The binder, a nanobody, covered a surface of the ribonuclease P protein component made up of helices, β-strands and adjoining loops. All structures and binding effects described here are model predictions, not experimental findings.

Target sequence: MRYRPLRHNSEFGRVYARGKAYVDHALVLYVLKTRAKQTRVGLTATKKVGCAVQRNRARRVMKAAIDEHLDYNIGGYNLIFVARAATPRLKSWQVSRAVARLFRAAGLPDKALRPDAPPPASRPPRRPSGPAPEDAAP

Starting nanobody: QVQLQESGGGLVQPGGSLRLSCAASGFTDDDYQIRWYRQAPGEEREFVAFIILFIDFTNYADSVKGRFTISRDNGKNTLYLQMNSLKPEDTAVYFCVAKTLFGNESWGQGTQVTVSS

In silico complex, binder last:
């Protein structure tokens, strides 16, 4: 994990109480602007997401998306990413796109938009493969 | 529209307990916070505690941590604030507040708590 975590209930509480929420089908993002030089990040996956396996997957796919989009050197934010029931069932590229949408809505810098950024994880190209439909992002 | 009604206030001796109720109606979803604030005469409003319903996250002011507990009634839209080990400095009007994810707030009318020997 390349960002500084939120660790204590009081830190999460401050973000939930004073921060602004941005909602996507894949996850919720809380943003609190701070005076700190470093951005700190919290991840929440409760039992409403599912069992322990589903909660661990939700955290993994969100961490991967955060690593693709968040510049660890931006300052002045405490962020909480909250998994939803859909999160553990989504492909990594779908969660990555949801994080991009949330960053845009929140006005956060997105490092994946830099000219020399590596491409984010993507779904395979579509091909004529048979009767079963592929998963698609909305 | 969200409507809130507090109840359960009253007079209690130091060290005593009270349970406040916040009855809520008009909620369309679980996507909101319920917050408790208090205001003593001549003072500014003070944060007490909150719960985020869709993740069951609770947070308390340091002055009440360990003494006050939020709970929810299953099957009703009623939240409780259990107040134990009450002190004279807990004397105030207590308000419950619903805050949506979009920042809109709805306030109750308040209930008086008086802690006096």
């Amino acid at each position: 994990m390349r960002y500084r975590p939120l660790r204590h209930n009081s830190e999460f509480g401050r973000v939930y109480a004073r921060g602004k929420a941005y909602v996507d089908h894949a996850l919720v993002l809380y943003v609190l602007k701070t005076r700190a030089k470093q951005t700190r990040v919290g991840l929440t996956a409760t039992k409403k997401v599912g069992c322990a396996v589903q909660r661990n997957r939700a955290r993994r796919v969100m961490k991967a998306a955060i690593d693709e989009h968040l510049d660890y050197n931006i300052g002045g934010y405490n962020l909480i990413f909250v998994a939803r029931a859909a999160t553990p069932r989504l492909k990594s590229w779908q969660v990555s796109r949801a994080v991009a949408r949330l960053f845009r809505a929140a006005g956060l810098p997105d490092k994946a938009l830099r000219p020399d950024a590596p491409p984010p994880a993507s779904r395979p190209p579509r091909r004529p493969s048979g009767p079963a439909p592929e998963d698609a992002a909305p | 529209q969200v409507q809130l009604q507090e109840s359960g206030g009253g007079l209690v001796q130091p060290g005593g307990s009270l349970r406040l109720s916040c009855a809520a109606s008009g909620f369309t979803d679980d996507d909101y916070q319920i917050r408790w604030y208090r205001q003593a005469p001549g003072e500014e409003r003070e944060f007490v505690a909150f719960i985020i319903l869709f993740i069951d996250f609770t947070n308390y002011a340091d002055s009440v941590k360990g003494r006050f507990t939020i709970s929810r009634d299953n099957g009703k839209n009623t939240l409780y604030l259990q107040m134990n080990s009450l002190k004279p400095e807990d004397t105030a009007v207590y308000f419950c507040v619903a805050k949506t994810l979009f920042g809109n707030e709805s306030w109750g009318q308040g209930t008086q708590v008086t802690v006096s020997s």

Residues were numbered sequentially along each chain, without an antibody numbering scheme. Each round changed the nanobody and compared it with the baseline, the leading design at that point. Changes were carried forward only where stated.

Round 1 introduced R35L in CDR1, and predicted binding was reduced. R35 had rested against target A17 and hydrogen-bonded to its backbone, a bond that a leucine side chain cannot make. The variant could not be placed reliably, so this explanation remained tentative.

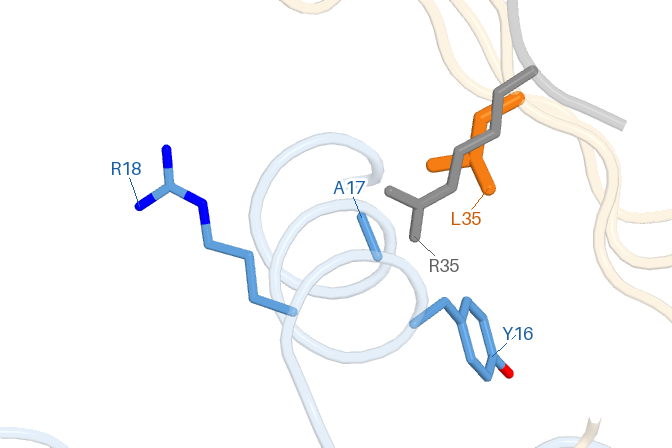
R35L near target Y16, A17 and R18, with the old side chain gray, the new one orange and the target blue. Only one of the repeated predictions is pictured each time, with dashes for its possible hydrogen bonds; some don't hold up in repeat predictions, and the text doesn't count them.

In round 2, F54L and F57P in CDR2 were predicted to destabilize the complex. F54 had contacted target V82 and formed a backbone hydrogen bond with target K48, while F57 had lain across target N9, F12, G13 and Y16. Proline removes that broad ring and constrains the loop, but the binding geometry was uncertain and neither change was isolated.

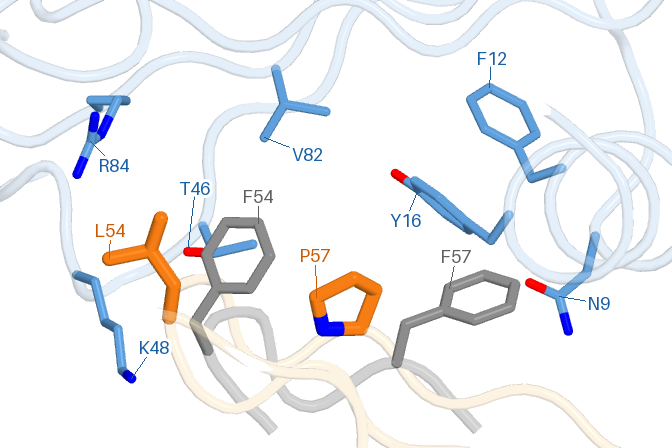
F54L and F57P near target F12, Y16, K48 and V82.

Round 3 combined D56N and F57Q in CDR2 and was expected to reduce affinity. D56 had only grazed target K48. Neutralizing it, or placing a polar amide on the helix that F57 had covered, may have been costly, although no dependable arrangement emerged.

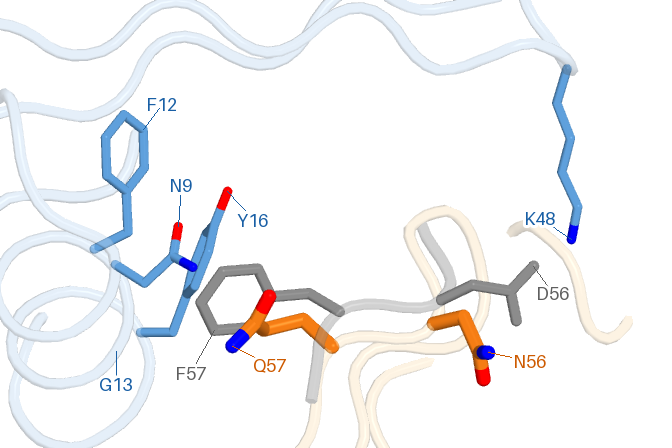
D56N and F57Q near target N9, F12, Y16 and K48.

With I55W in round 4, the modelled interaction got weaker. CDR2 residue I55 had fitted against target Y16 and T46, where an indole may have been too bulky. The variant's position on the target was unresolved.

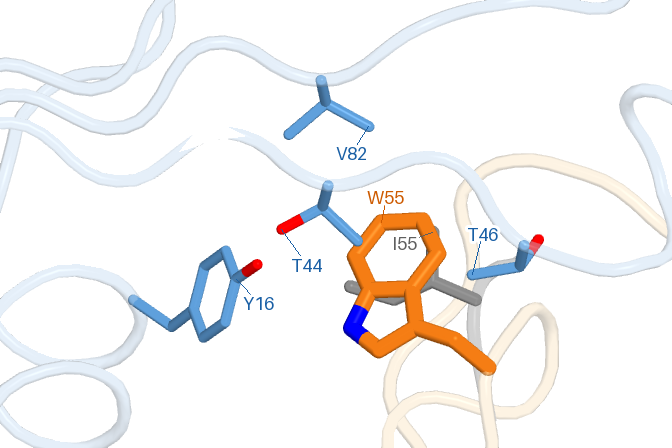
I55W near target Y16, T44, T46 and V82.

Round 5 tested Q33Y in CDR1, which reduced predicted binding. Q33 had hydrogen-bonded to the backbone of target Y16. A rigid aromatic side chain probably could not reproduce that geometry, though the model offered no reliable structure.

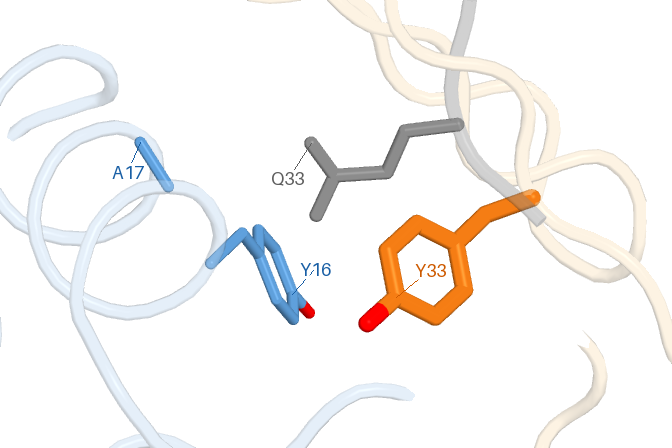
Q33Y near target Y16 and A17.

The round 6 pair, L53I and F57T in CDR2, was predicted to destabilize the complex. L53 had bonded to target K48 through its backbone. Isoleucine branches closer to that backbone, and threonine offers far less surface than F57, but an uncertain placement left both explanations open.

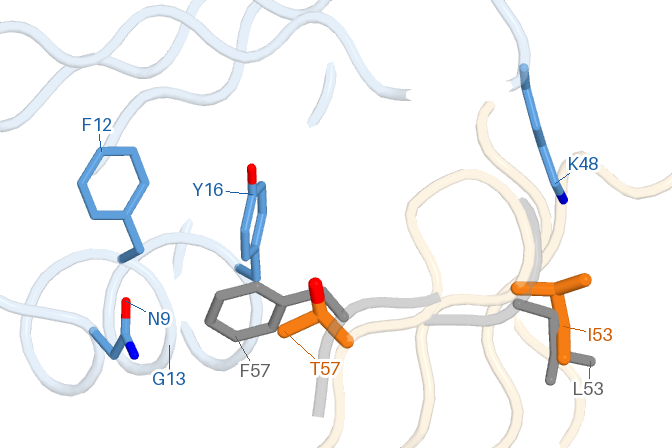
L53I and F57T near target F12, Y16 and K48.

In round 7, D31L in CDR1 and T100S in CDR3 greatly improved predicted binding, and the variant became the baseline. Neither original residue had a persistent target contact. L31 now brushed target V23 and R84, S100 still made no lasting contact, and binder F102 settled against target V23. Hydrogen bonds from binder F54 to target K48, and from binder T58 and N59 to target N9, disappeared. Better nonpolar coverage of the strand may have outweighed these losses, but neither change could be credited alone.

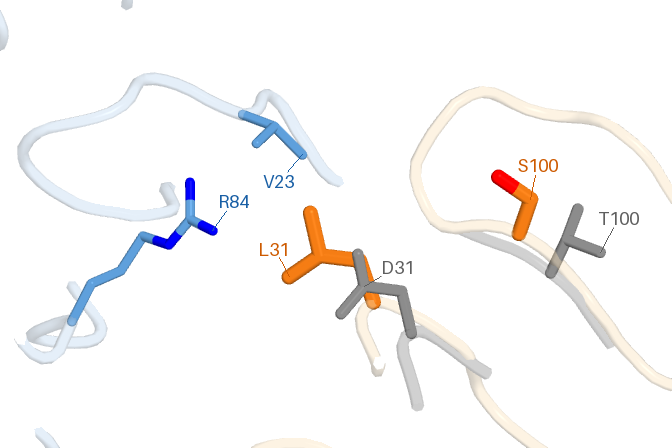
D31L and T100S, shown with target V23 and R84.

Round 8 applied F54L by itself and was expected to enhance affinity, so the change was kept. F54 had by then been touching target V28 and V82. Leucine retained only V28, and binder R35 stopped leaning on target A17. These losses did not explain the gain, but the result suggested that F57P had been the liability in round 2, albeit on a different baseline.

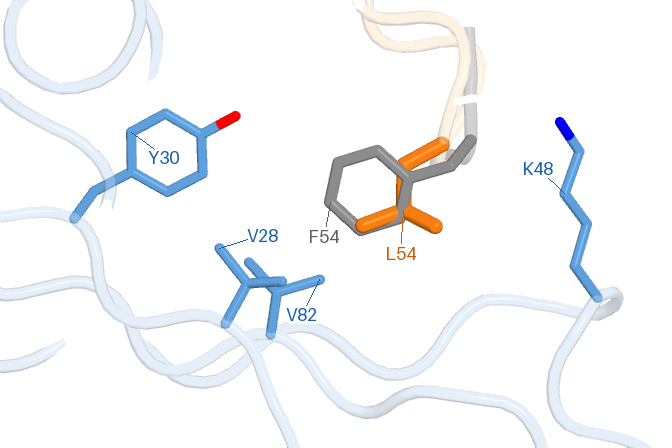
F54L near target V28, Y30, K48 and V82.

R35P and T58S, in round 9, weakened the modelled interaction. Proline gave up the hydrogen bond to the backbone of target A17, and serine in CDR2 lost a faint contact with target N9. Binder Q33 and F50 also disengaged from target Y16, suggesting a wider loosening along the helix.

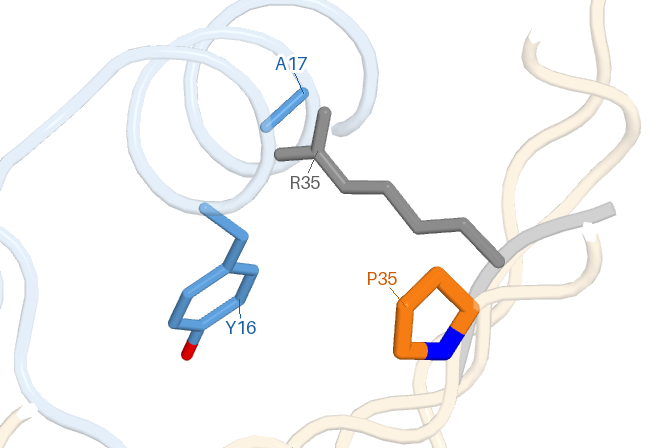
R35P near target Y16 and A17.

Round 10 made Q33V, and predicted binding fell. Valine, short and nonpolar, could not hydrogen-bond to target Y16. Binder R35 lost its bond to target A17 as well, and binder F50 left Y16. New contacts from binder L31 and L54 to target R84 and V82, respectively, apparently did not compensate.

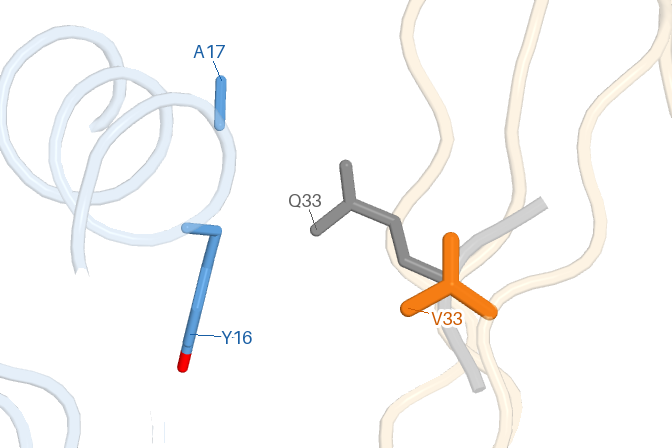
Q33V near target Y16 and A17.

In round 11, F50I in CDR2 was predicted to destabilize the complex severely. The ring had covered target Y16 and A17, whereas isoleucine made no sustained contact. Binder Q33 lost its hydrogen bond, and binder I55 and F57 left target T44 and N9, respectively, suggesting that F50 supported the surrounding interface.

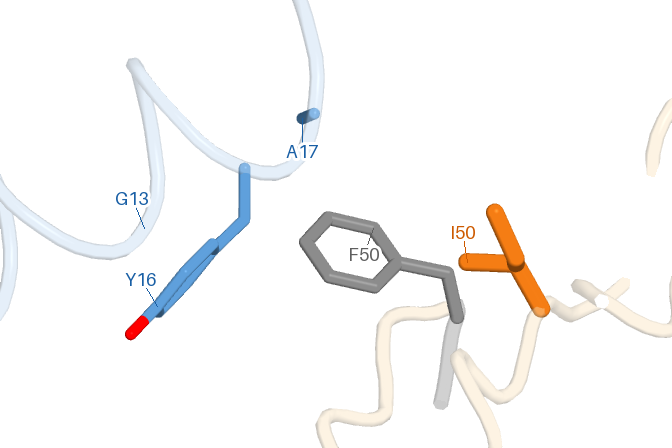
F50I near target G13, Y16 and A17.

Q33F, in round 12, was expected to reduce affinity sharply. Phenylalanine found no stable contact, the nanobody shifted, and the hydrogen bonds from binder positions 33 and 35 to the helix vanished. Together with the tyrosine and valine results, this pointed to a need for glutamine's flexible amide.

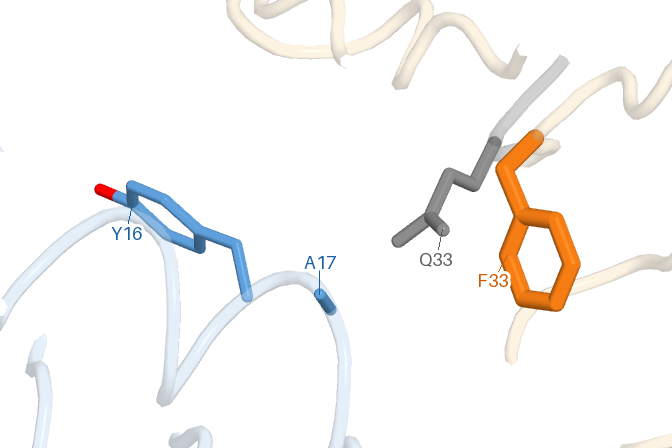
Q33F near target Y16 and A17.

Round 13 paired D56K with L101V, and the modelled interaction got much weaker. In this baseline, D56 formed a salt bridge with target K48, which the like-charged lysine abolished. V101 in CDR3 kept leucine's contacts with target A21 and V23, although binder F102 left V23 and binder L54 left target V28. Charge reversal was a plausible cause but was not tested separately.

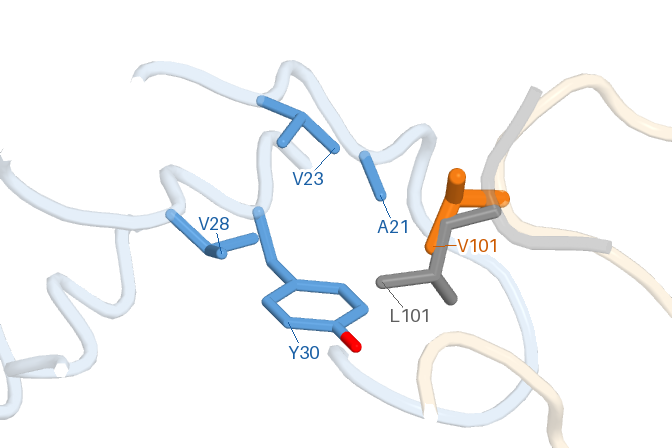
L101V near target A21, V23, V28 and Y30.

Round 14 brought together L53I and F102M and greatly reduced predicted binding. I53 preserved the backbone hydrogen bond to target K48, but methionine lost the contact that F102 had made with target V23. Binder L54 also left target V28. Thinner coverage of the strands may have been responsible, though L53I could have contributed.

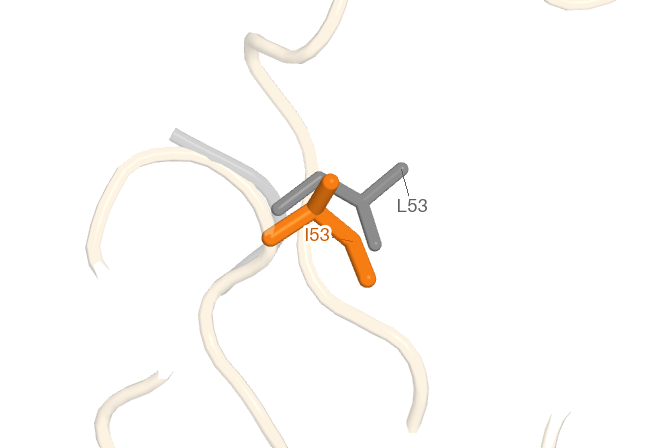
L53I, with no target residue close enough to be drawn.

In round 15, L101M and N104G in CDR3 were predicted to stabilize the complex, and both entered the baseline. Methionine retained target A21 and V23 and additionally reached target V28, while position 104 had no regular contact before or after. The longer, flexible side chain plausibly filled this nonpolar patch better, although an indirect effect of glycine remained possible.

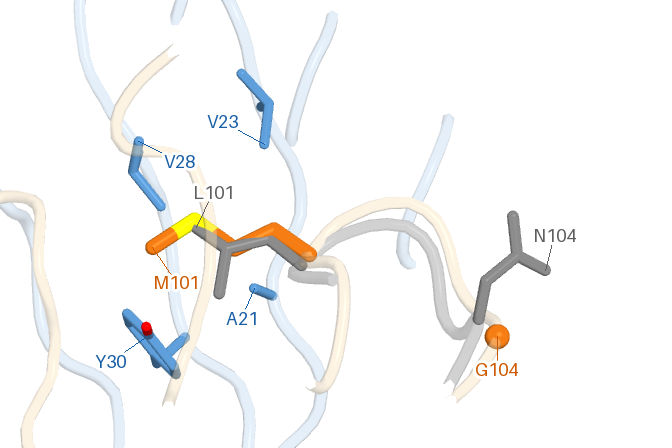
L101M and N104G, shown with target A21, V23, V28 and Y30.

Round 16 introduced L31M and N59H, which were expected to reduce affinity. Methionine kept leucine's contact with target V23 and added target R84. Histidine in CDR2 pressed on target G13, which N59 had only skimmed, and binder F50 also reached G13. The added contacts did not account for the decline.

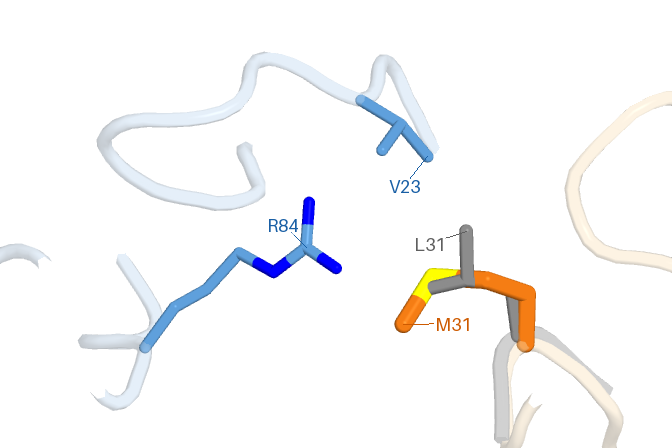
L31M near target V23 and R84.

With F57M and M101F in round 17, predicted binding dropped steeply. The pair removed the ring spanning target N9, F12, G13 and Y16 and put a rigid one where methionine had fitted against target A21, V23 and V28. Either could have spoiled the fit, and no trustworthy complex was obtained.

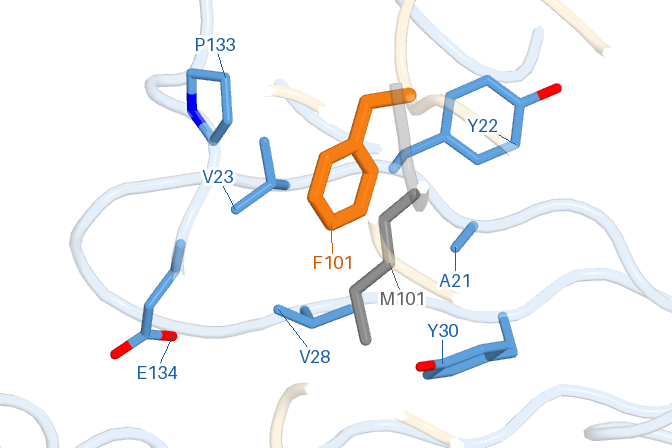
M101F near target A21, V23, V28 and Y30.

Round 18 combined F50I and I52P in CDR2 and was predicted to destabilize the complex strongly. F50 and I52 had each contacted target Y16, and F50 also A17. The variant's placement was unreliable, but F50I alone had already been damaging, and proline may have further distorted the loop.

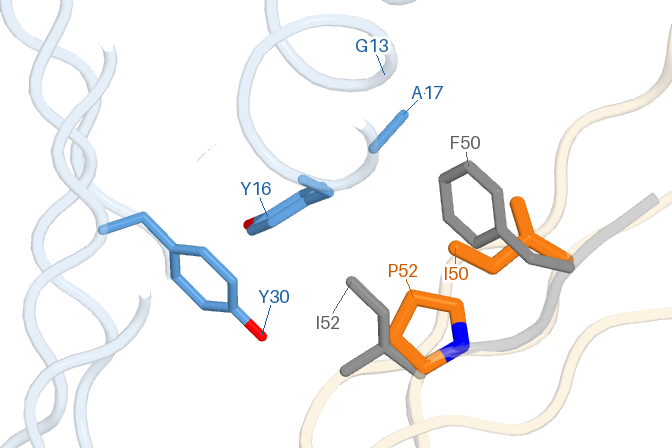
F50I and I52P, laid onto the earlier design's pose, near target G13, Y16, A17 and Y30.

The best design came from round 15 and carried D31L, F54L, T100S, L101M and N104G. Its interface was modelled with confidence, and its predicted binding was far better than that of the starting nanobody.

Final nanobody: QVQLQESGGGLVQPGGSLRLSCAASGFTDDLYQIRWYRQAPGEEREFVAFIILLIDFTNYADSVKGRFTISRDNGKNTLYLQMNSLKPEDTAVYFCVAKSMFGGESWGQGTQVTVSS

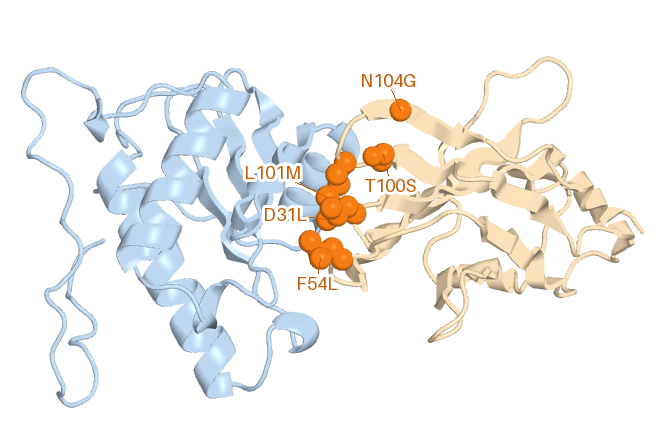
The final complex, with the target pale blue, the binder pale orange and side chains differing from the start as orange spheres.

Overall, the predictions favored covering the target helix around Y16 with aromatic binder residues F50 and F57, supported by aliphatic I52 and I55, although F57 was never changed alone. They also favored side chains able to hydrogen-bond to the backbone of target Y16 and A17, supplied by binder Q33 and R35. The strand patch of target A21, V23 and V28 suited nonpolar binder residues L31, L54, M101 and F102. Target K48 formed salt bridges with binder D30 and D56, despite the like charge of framework R72 nearby, and a hydrogen bond with the backbone of binder L53. The predictions argued against losing the rings at binder positions 50, 57 and 102, removing the hydrogen-bonding groups at 33 and 35, placing bulky rings at 33 or 55, and putting a positive charge at 56.